A phenylalanine near the C-terminus stands out in this site on the AsnC family transcriptional regulator from Rhizobium fredii. It lies at the end of a target strand. The starting design, a 70-residue minibinder, pairs its second strand with that strand and lays its first helix against the aromatic ring. All structures and outcomes here are computed predictions, and none comes from an experiment.

Target sequence: MKPIFVQLQCAPGRTYEVADEIYRKEIVSEMYSTSGDYDLLLKIYVEEGQDIGKFINDNIASVPGISRSLTTLTFNAF

Starting binder: SRRRANIIAAIRVLERQLRSAAEEDRPNLREAIDLLRRLLRGEIEDSPENRAITVNLGNHELRVIIDPDQ

Backbone model:
Amino acid sequence: MKPIFVQLQCAPGRTYEVADEIYRKEIVSEMYSTSGDYDLLLKIYVEEGQDIGKFINDNIASVPGISRSLTTLTFNAF
Amino acid sequence: SRRRANIIAAIRVLERQLRSAAEEDRPNLREAIDLLRRLLRGEIEDSPENRAITVNLGNHELRVIIDPDQ
């Protein structure tokens, strides 16, 4: 399994609502609130060959209150 | 090399996305795959701009970041 990192921009005032919904899905290893252009940072372990776009659509994009998401793929830890 | 293997792995991820992608997303995916292939073949400058590829897929983005050549 390999980690991916997902950053979420939430609609104003909806960050805790979004975080709670995602937490309840039990899909994230770690979740943090962040400053800057994004509000939440998620660390998610995925299987090799998993369809990342479908995963995001089914589990992340479906959550109300998310304005934008950015998924960063990782290949090797340094 | 590990870097070369990582570029190949990134291409394969994007190719899987392309097979199931909506028609409107396919040009962005093809462009990213082409850029990675050119980077793999040494046909473009190995720069931070060319090692960071963002693919827009509606309201979410997919980012691939390749380590610099060592």

Each trial mutates the binder and is compared with the reference, meaning the best design up to that point.

## Trial 1: R16M

R16M leaves predicted affinity about the same. In the binder's first helix, Arg16 rests against the target's loop residue Gly49, and methionine does too, so a long uncharged chain seems adequate in this design. Binder Arg2 loses touch with target Asn76, and binder Leu62 with target Leu73, at no evident net cost. The starting design remains the reference.

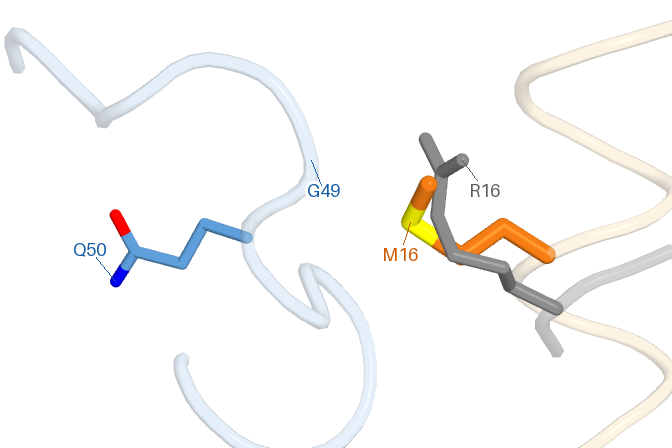
R16M beside target Gly49 and Gln50, with the old side chain in gray, the new one in orange and target residues in blue. In every panel, a dashed line is a polar contact in that particular model; the text goes by what most predictions agree on, which may be fewer bonds.

## Trial 2: A22S and E61P

With A22S and E61P together, the modelled interface improves. Binder position 22 sits in a loop and makes no lasting target contact either way. In the loop leading into the binder's second strand, Glu61 lies against target Leu70 and forms backbone hydrogen bonds with target Ser69 and Thr71. Proline, which has no amide hydrogen, drops the Ser69 bond but keeps the other contacts. Binder Arg2 also loses its hydrogen bond to target Asn76.

Proline may stiffen the loop in a shape suited to strand pairing, although neither mutation is tested alone. Both are carried forward.

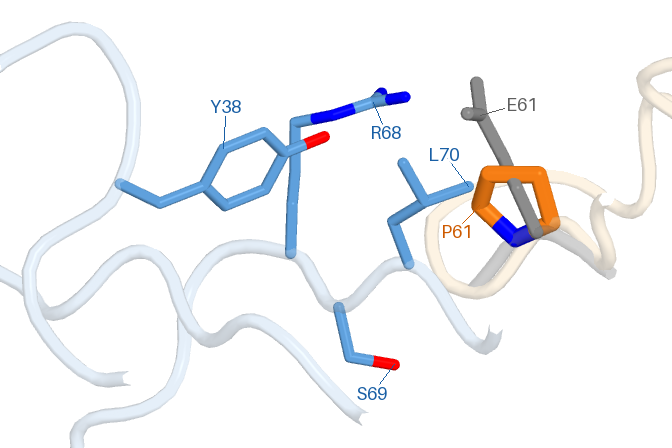
E61P with target Tyr38, Arg68, Ser69 and Leu70.

## Trial 3: V64L

Predicted affinity increases with V64L, which joins the reference. Both valine and leucine on the binder's second strand touch target Phe75, while binder Val13 loses contact with target Leu73. Leucine's extra reach may give a snugger hydrophobic fit against the ring.

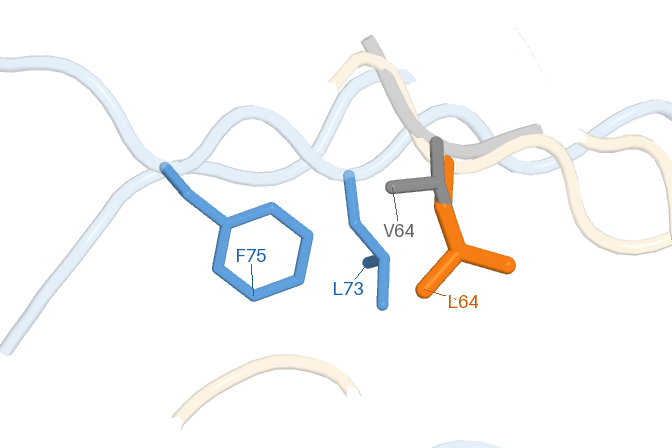
V64L next to target Leu73 and Phe75.

## Trial 4: R16S and I65W

The calculation strongly disfavors R16S with I65W, and neither is kept. In the reference, binder Arg16 hydrogen-bonds to the backbone of target Gly49 and lies against both that residue and Asp51. Serine only grazes this loop. On the binder's strand, Ile65 touches target Thr72 and shares a backbone hydrogen bond with target Leu73, whereas tryptophan merely brushes target Thr72 and Phe75.

Binder Gln17 gains a hydrogen bond to the backbone of target Gly53, and binder Ile66 comes away from Phe75. Both mutated sites lose contacts, so either could be responsible.

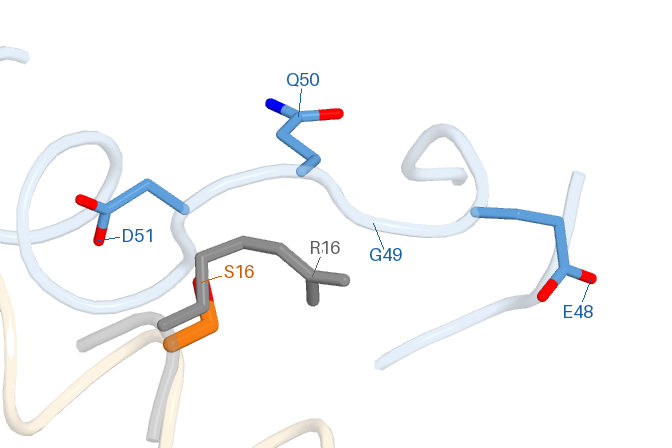
R16S with target Glu48, Gly49, Gln50 and Asp51.

## Trial 5: L62F

L62F makes the design much less likely to bind, by the model. Leu62 projects from the binder's second strand onto target Thr71 and Leu73. With phenylalanine there, the binder cannot be placed reliably, so there are no new contacts to read. A rigid ring may be too bulky for the space. Leucine stays.

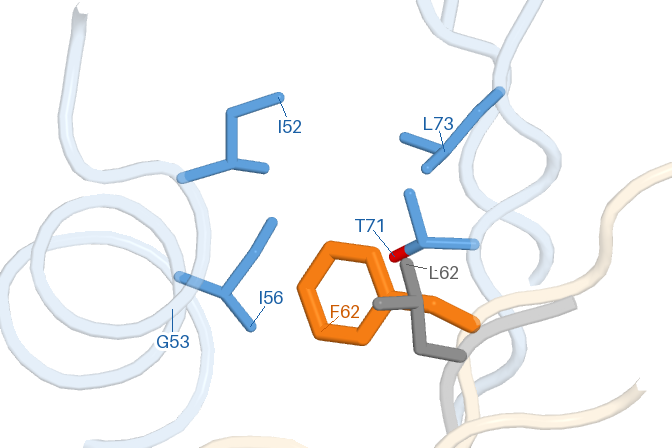
L62F among target Ile52, Gly53, Ile56, Thr71 and Leu73.

## Trial 6: L64F

L64F is computed to be unfavorable and is dropped. The new ring on the binder's strand reaches target Leu73 as well as Phe75. However, the binder's helix loses the contact of Gln17 with target Gly53 and the hydrogen bond from Ser20 to target Asp51. Extra bulk may nudge the helix away, so that a local gain costs more elsewhere.

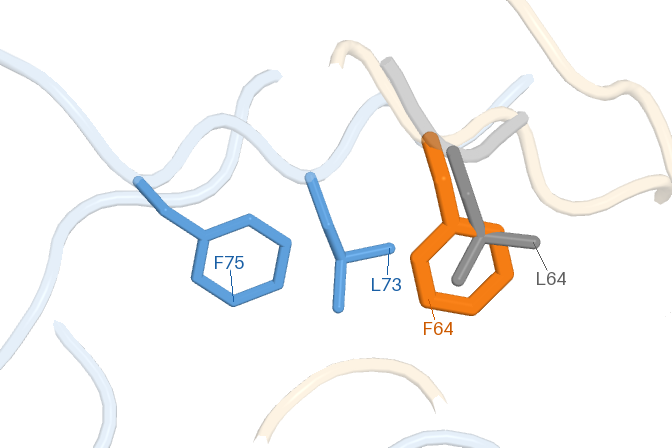
L64F beside target Leu73 and Phe75.

## Trial 7: N6Q

Predicted affinity decreases with N6Q, so the reference is unchanged. Asn6, in the binder's first helix, both touches target Phe75 and hydrogen-bonds to its backbone. Glutamine keeps only the packing, perhaps because one more methylene puts the amide out of position. Binder Val13 regains target Leu73, but binder Ile65 loses its contact with target Thr72 and its backbone bond to Leu73.

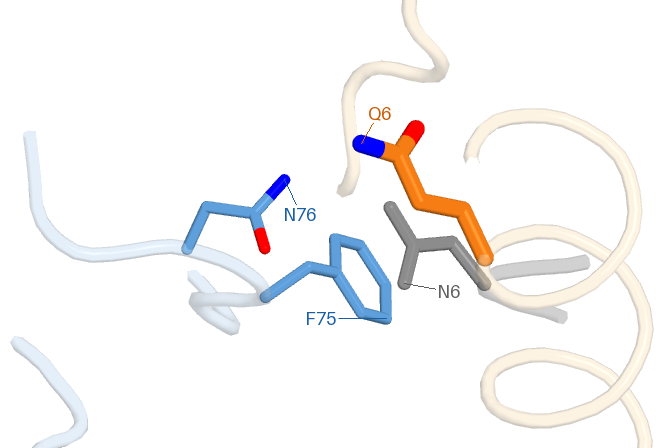
N6Q with target Phe75 and Asn76.

## Trial 8: Q17A and L62A

The modelled interface deteriorates sharply under Q17A and L62A, and both are discarded. Binder Gln17 normally meets Gly53 in a target helix, while binder Leu62 covers target Thr71 and Leu73. The double mutant has no dependable docked arrangement. Loss of hydrophobic packing is a plausible cause, but the two truncations cannot be judged separately.

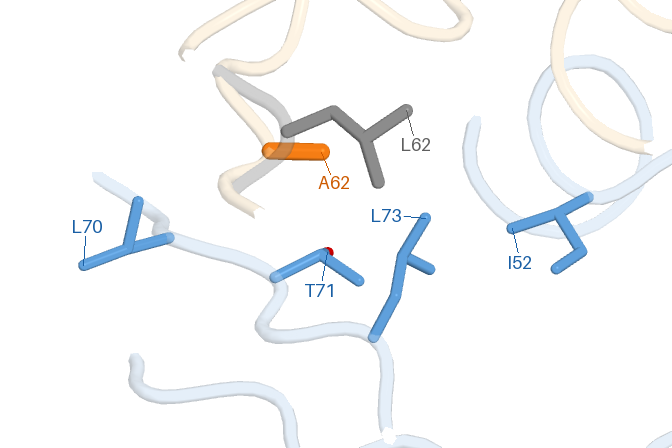
L62A with target Ile52, Leu70, Thr71 and Leu73.

## Trial 9: N6L and R63S

Combining N6L with R63S greatly decreases predicted affinity. Leucine cannot make the side-chain hydrogen bond that binder Asn6 offers to the backbone of target Phe75. On the binder's strand, Arg63 lies across target Leu70 and Thr72, hydrogen-bonds to Thr72, and pairs through its backbone with target Thr71 and Leu73. Serine could in principle keep the pairing but would cover much less surface.

The mutant's position on the target is too uncertain to show which loss matters. Neither mutation is retained.

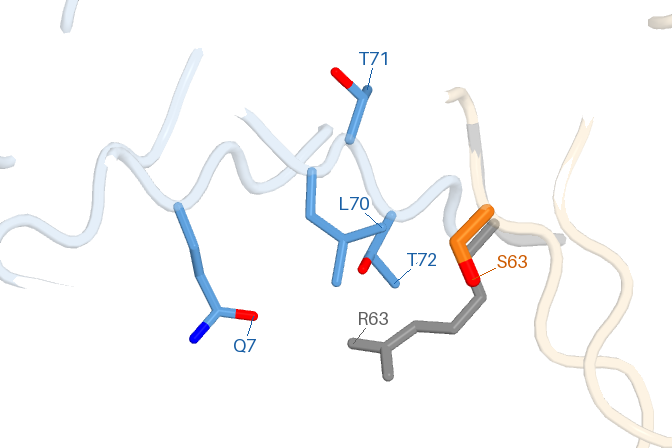
R63S near target Gln7, Leu70, Thr71 and Thr72.

## Trial 10: R16Y and G58A

R16Y plus G58A is computed to be highly unfavorable, and the reference stands. Tyrosine replaces the binder arginine that engages target Gly49 and Asp51. Binder Gly58 only skims target Arg68, but a loop glycine can adopt backbone angles that alanine tolerates poorly. Either change might explain why the model finds no convincing complex.

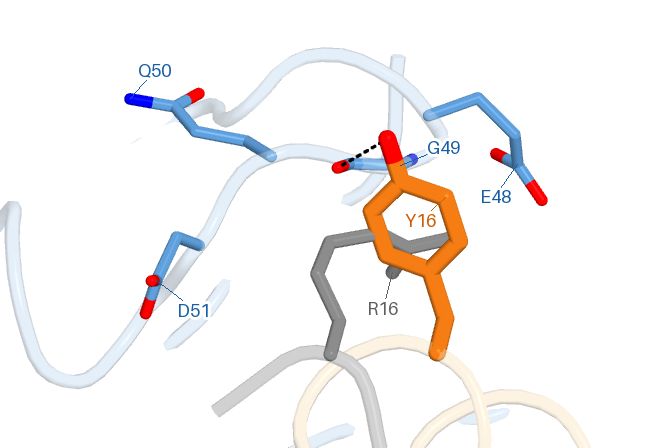
R16Y beside target Glu48, Gly49, Gln50 and Asp51.

## Trial 11: H60W

By the model, H60W leaves the design far less likely to bind. His60, in the binder's loop, touches target Ala61 and hydrogen-bonds to target Ser69. The tryptophan variant gives no trustworthy placement, possibly because the larger ring cannot fit while preserving that polar contact. Histidine is kept.

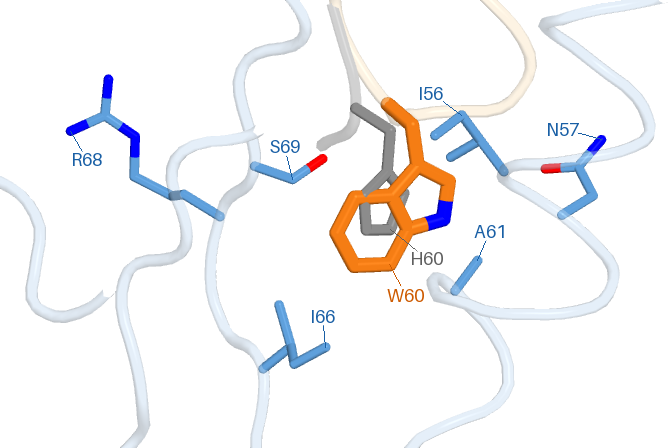
H60W with target Ile56, Asn57, Ala61, Ile66, Arg68 and Ser69.

## Trial 12: L62Y

L62Y is heavily disfavored by the calculation and is set aside. Where binder Leu62 sits against target Thr71 and Leu73, tyrosine leaves the binding mode unresolved. Phenylalanine behaves the same way, which points to the aromatic ring more than the hydroxyl as the likely problem.

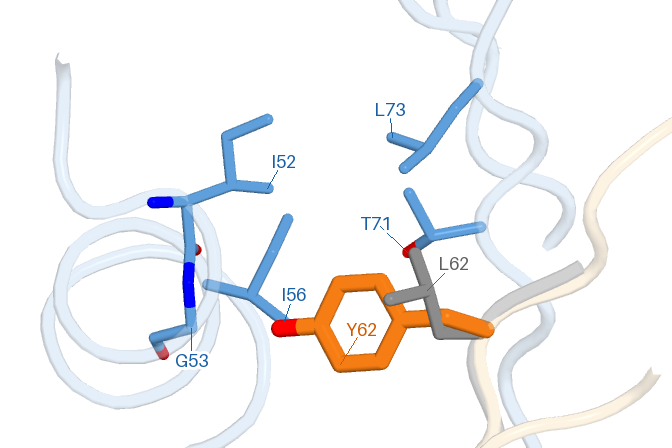
L62Y among target Ile52, Gly53, Ile56, Thr71 and Leu73.

## Trial 13: N50Y

N50Y increases predicted affinity and enters the reference. Neither asparagine nor tyrosine at this binder loop position holds a contact with the target. Elsewhere, binder Ile65 picks up target Thr74, and binder Ile66 loses its packing against target Phe75. These contacts do not really explain the gain, which may be indirect.

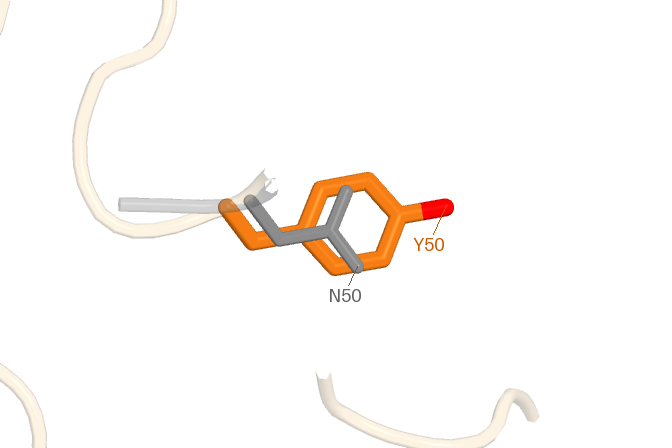
N50Y, with no target residue close enough to be drawn.

## Trial 14: L62I

With L62I, the modelled interface deteriorates. Isoleucine keeps target Leu73 but trades target Thr71 for Ile56, which binder His60 now touches as well. Since the two side chains are the same size, shape is the likely issue: branching next to the backbone may suit this space less well. The reference keeps leucine.

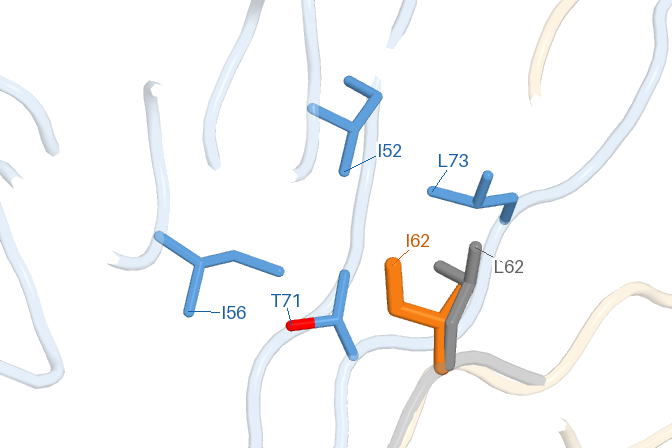
L62I with target Ile52, Ile56, Thr71 and Leu73.

## Trial 15: N6Y and A10H

The pair N6Y and A10H lowers predicted affinity and is not adopted. Both binder helix positions still touch target Phe75, with Tyr6 adding target Asn76 and His10 adding target Leu73. Binder Leu64, though, loses its contact with Phe75. The larger helix residues may crowd the strand away from the ring, but their individual effects are unknown.

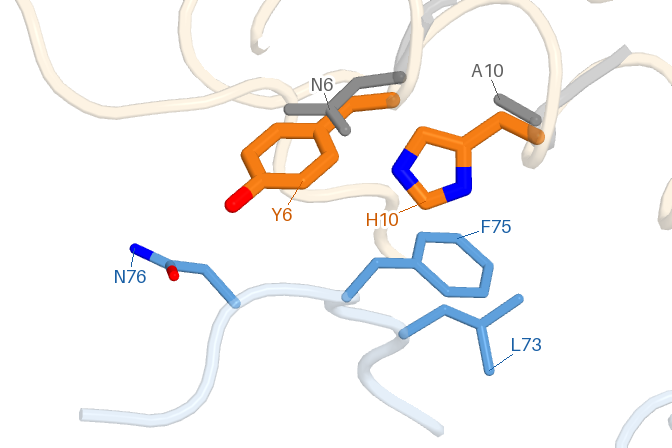
N6Y and A10H with target Leu73, Phe75 and Asn76.

## Trial 16: L62M

The calculation favors L62M, and it is carried forward. Methionine retains target Leu73 and exchanges target Thr71 for Ile52 in the target's helix. Farther along, binder Asn6 regains its hydrogen bond to the backbone of target Phe75, and binder Asp67 forms a backbone bond with the same residue. Binder Ile65 gives up target Thr72.

A flexible, unbranched chain may fill the hydrophobic space between the target's helix and strand while letting the paired strands settle. That reading fits the poorer predictions for isoleucine, both aromatics and the alanine double mutant.

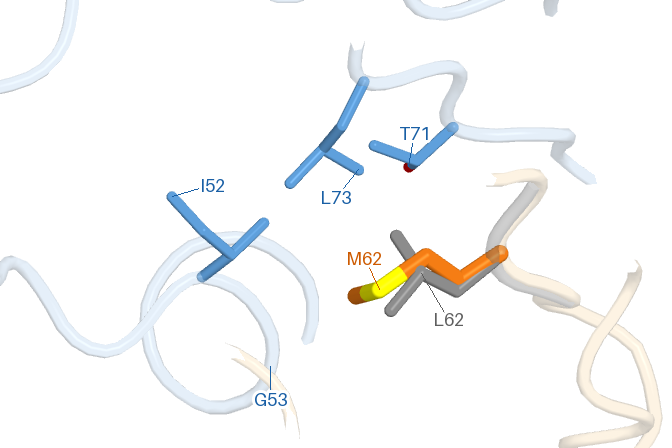
L62M with target Ile52, Gly53, Thr71 and Leu73.

## Trial 17: I66L

I66L is computed to be unfavorable, so isoleucine remains. Either side chain on the binder's strand makes only glancing contact with target Phe75, yet the mutation removes the hydrogen bonds from binder Asn6, Ile65 and Asp67 to that residue's backbone. Binder Arg63 and Ile65 gain contact with target Thr72, apparently too little to compensate. Isoleucine's preference for strand geometry may help keep this end aligned.

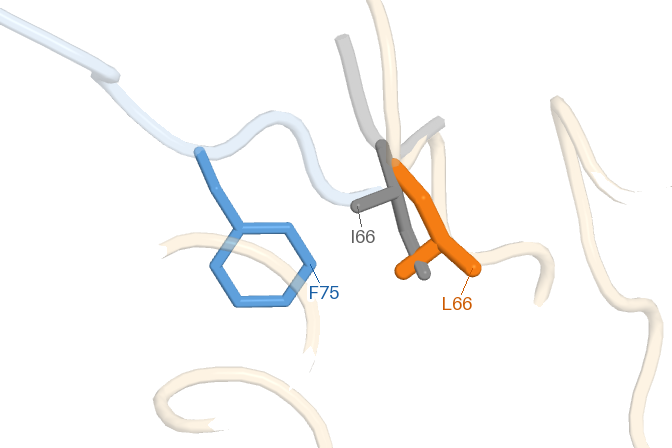
I66L near target Phe75.

## The resulting design

The best design overall comes from trial 16 and carries A22S, N50Y, E61P, L62M and V64L. By the model it is much more likely to bind than the starting design, and its interface is predicted with confidence.

Final binder: SRRRANIIAAIRVLERQLRSASEEDRPNLREAIDLLRRLLRGEIEDSPEYRAITVNLGNHPMRLIIDPDQ

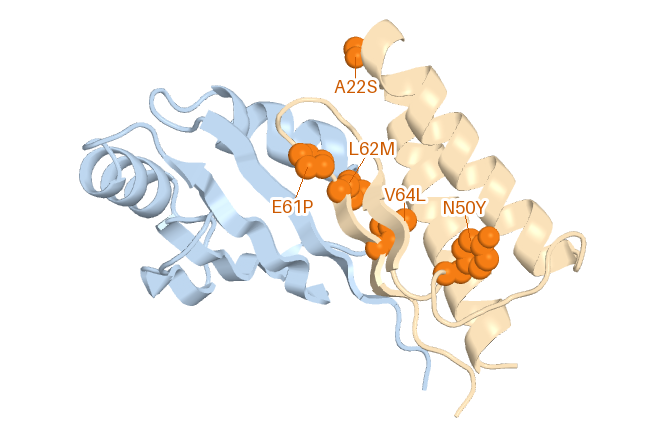
The whole final complex, with the target in pale blue, the binder in pale orange and side chains that differ from the start as orange spheres.

## What this target wants

The predictions favor a binder that pairs its backbone along the target strand from Ser69 to Phe75, here through binder residues 59, 61, 63, 65 and 67. Proline at 61 is compatible with that pairing, and isoleucine is preferred to leucine at 66. Hydrophobic packing is best served by nonaromatic side chains: methionine at binder position 62 against target Ile52 and Leu73, and leucine at 64 against target Leu73 and Phe75. The binder's compact Ala9, Ala10 and Val13 complete the seat for the Phe75 ring.

Around this core, the favored design uses polar side chains. Binder Asn6 bonds to the target backbone at Phe75 and Ala77, binder His60 to target Ser69, and binder Arg63 to target Thr72. Binder Arg16 and Ser20 engage target Gly49 and Asp51, although methionine does about as well at 16 in the starting design.

The calculations argue against aromatic rings at binder positions 62 and 64, isoleucine at 62, tryptophan at 60 and glutamine at 6. More tentatively, since these changes come in pairs, they also disfavor shortening 16, 17, 62 or 63 and adding bulk at 6, 10, 58 or 65. A larger side chain that gains a contact can still lower predicted affinity, so check what the rest of the interface loses.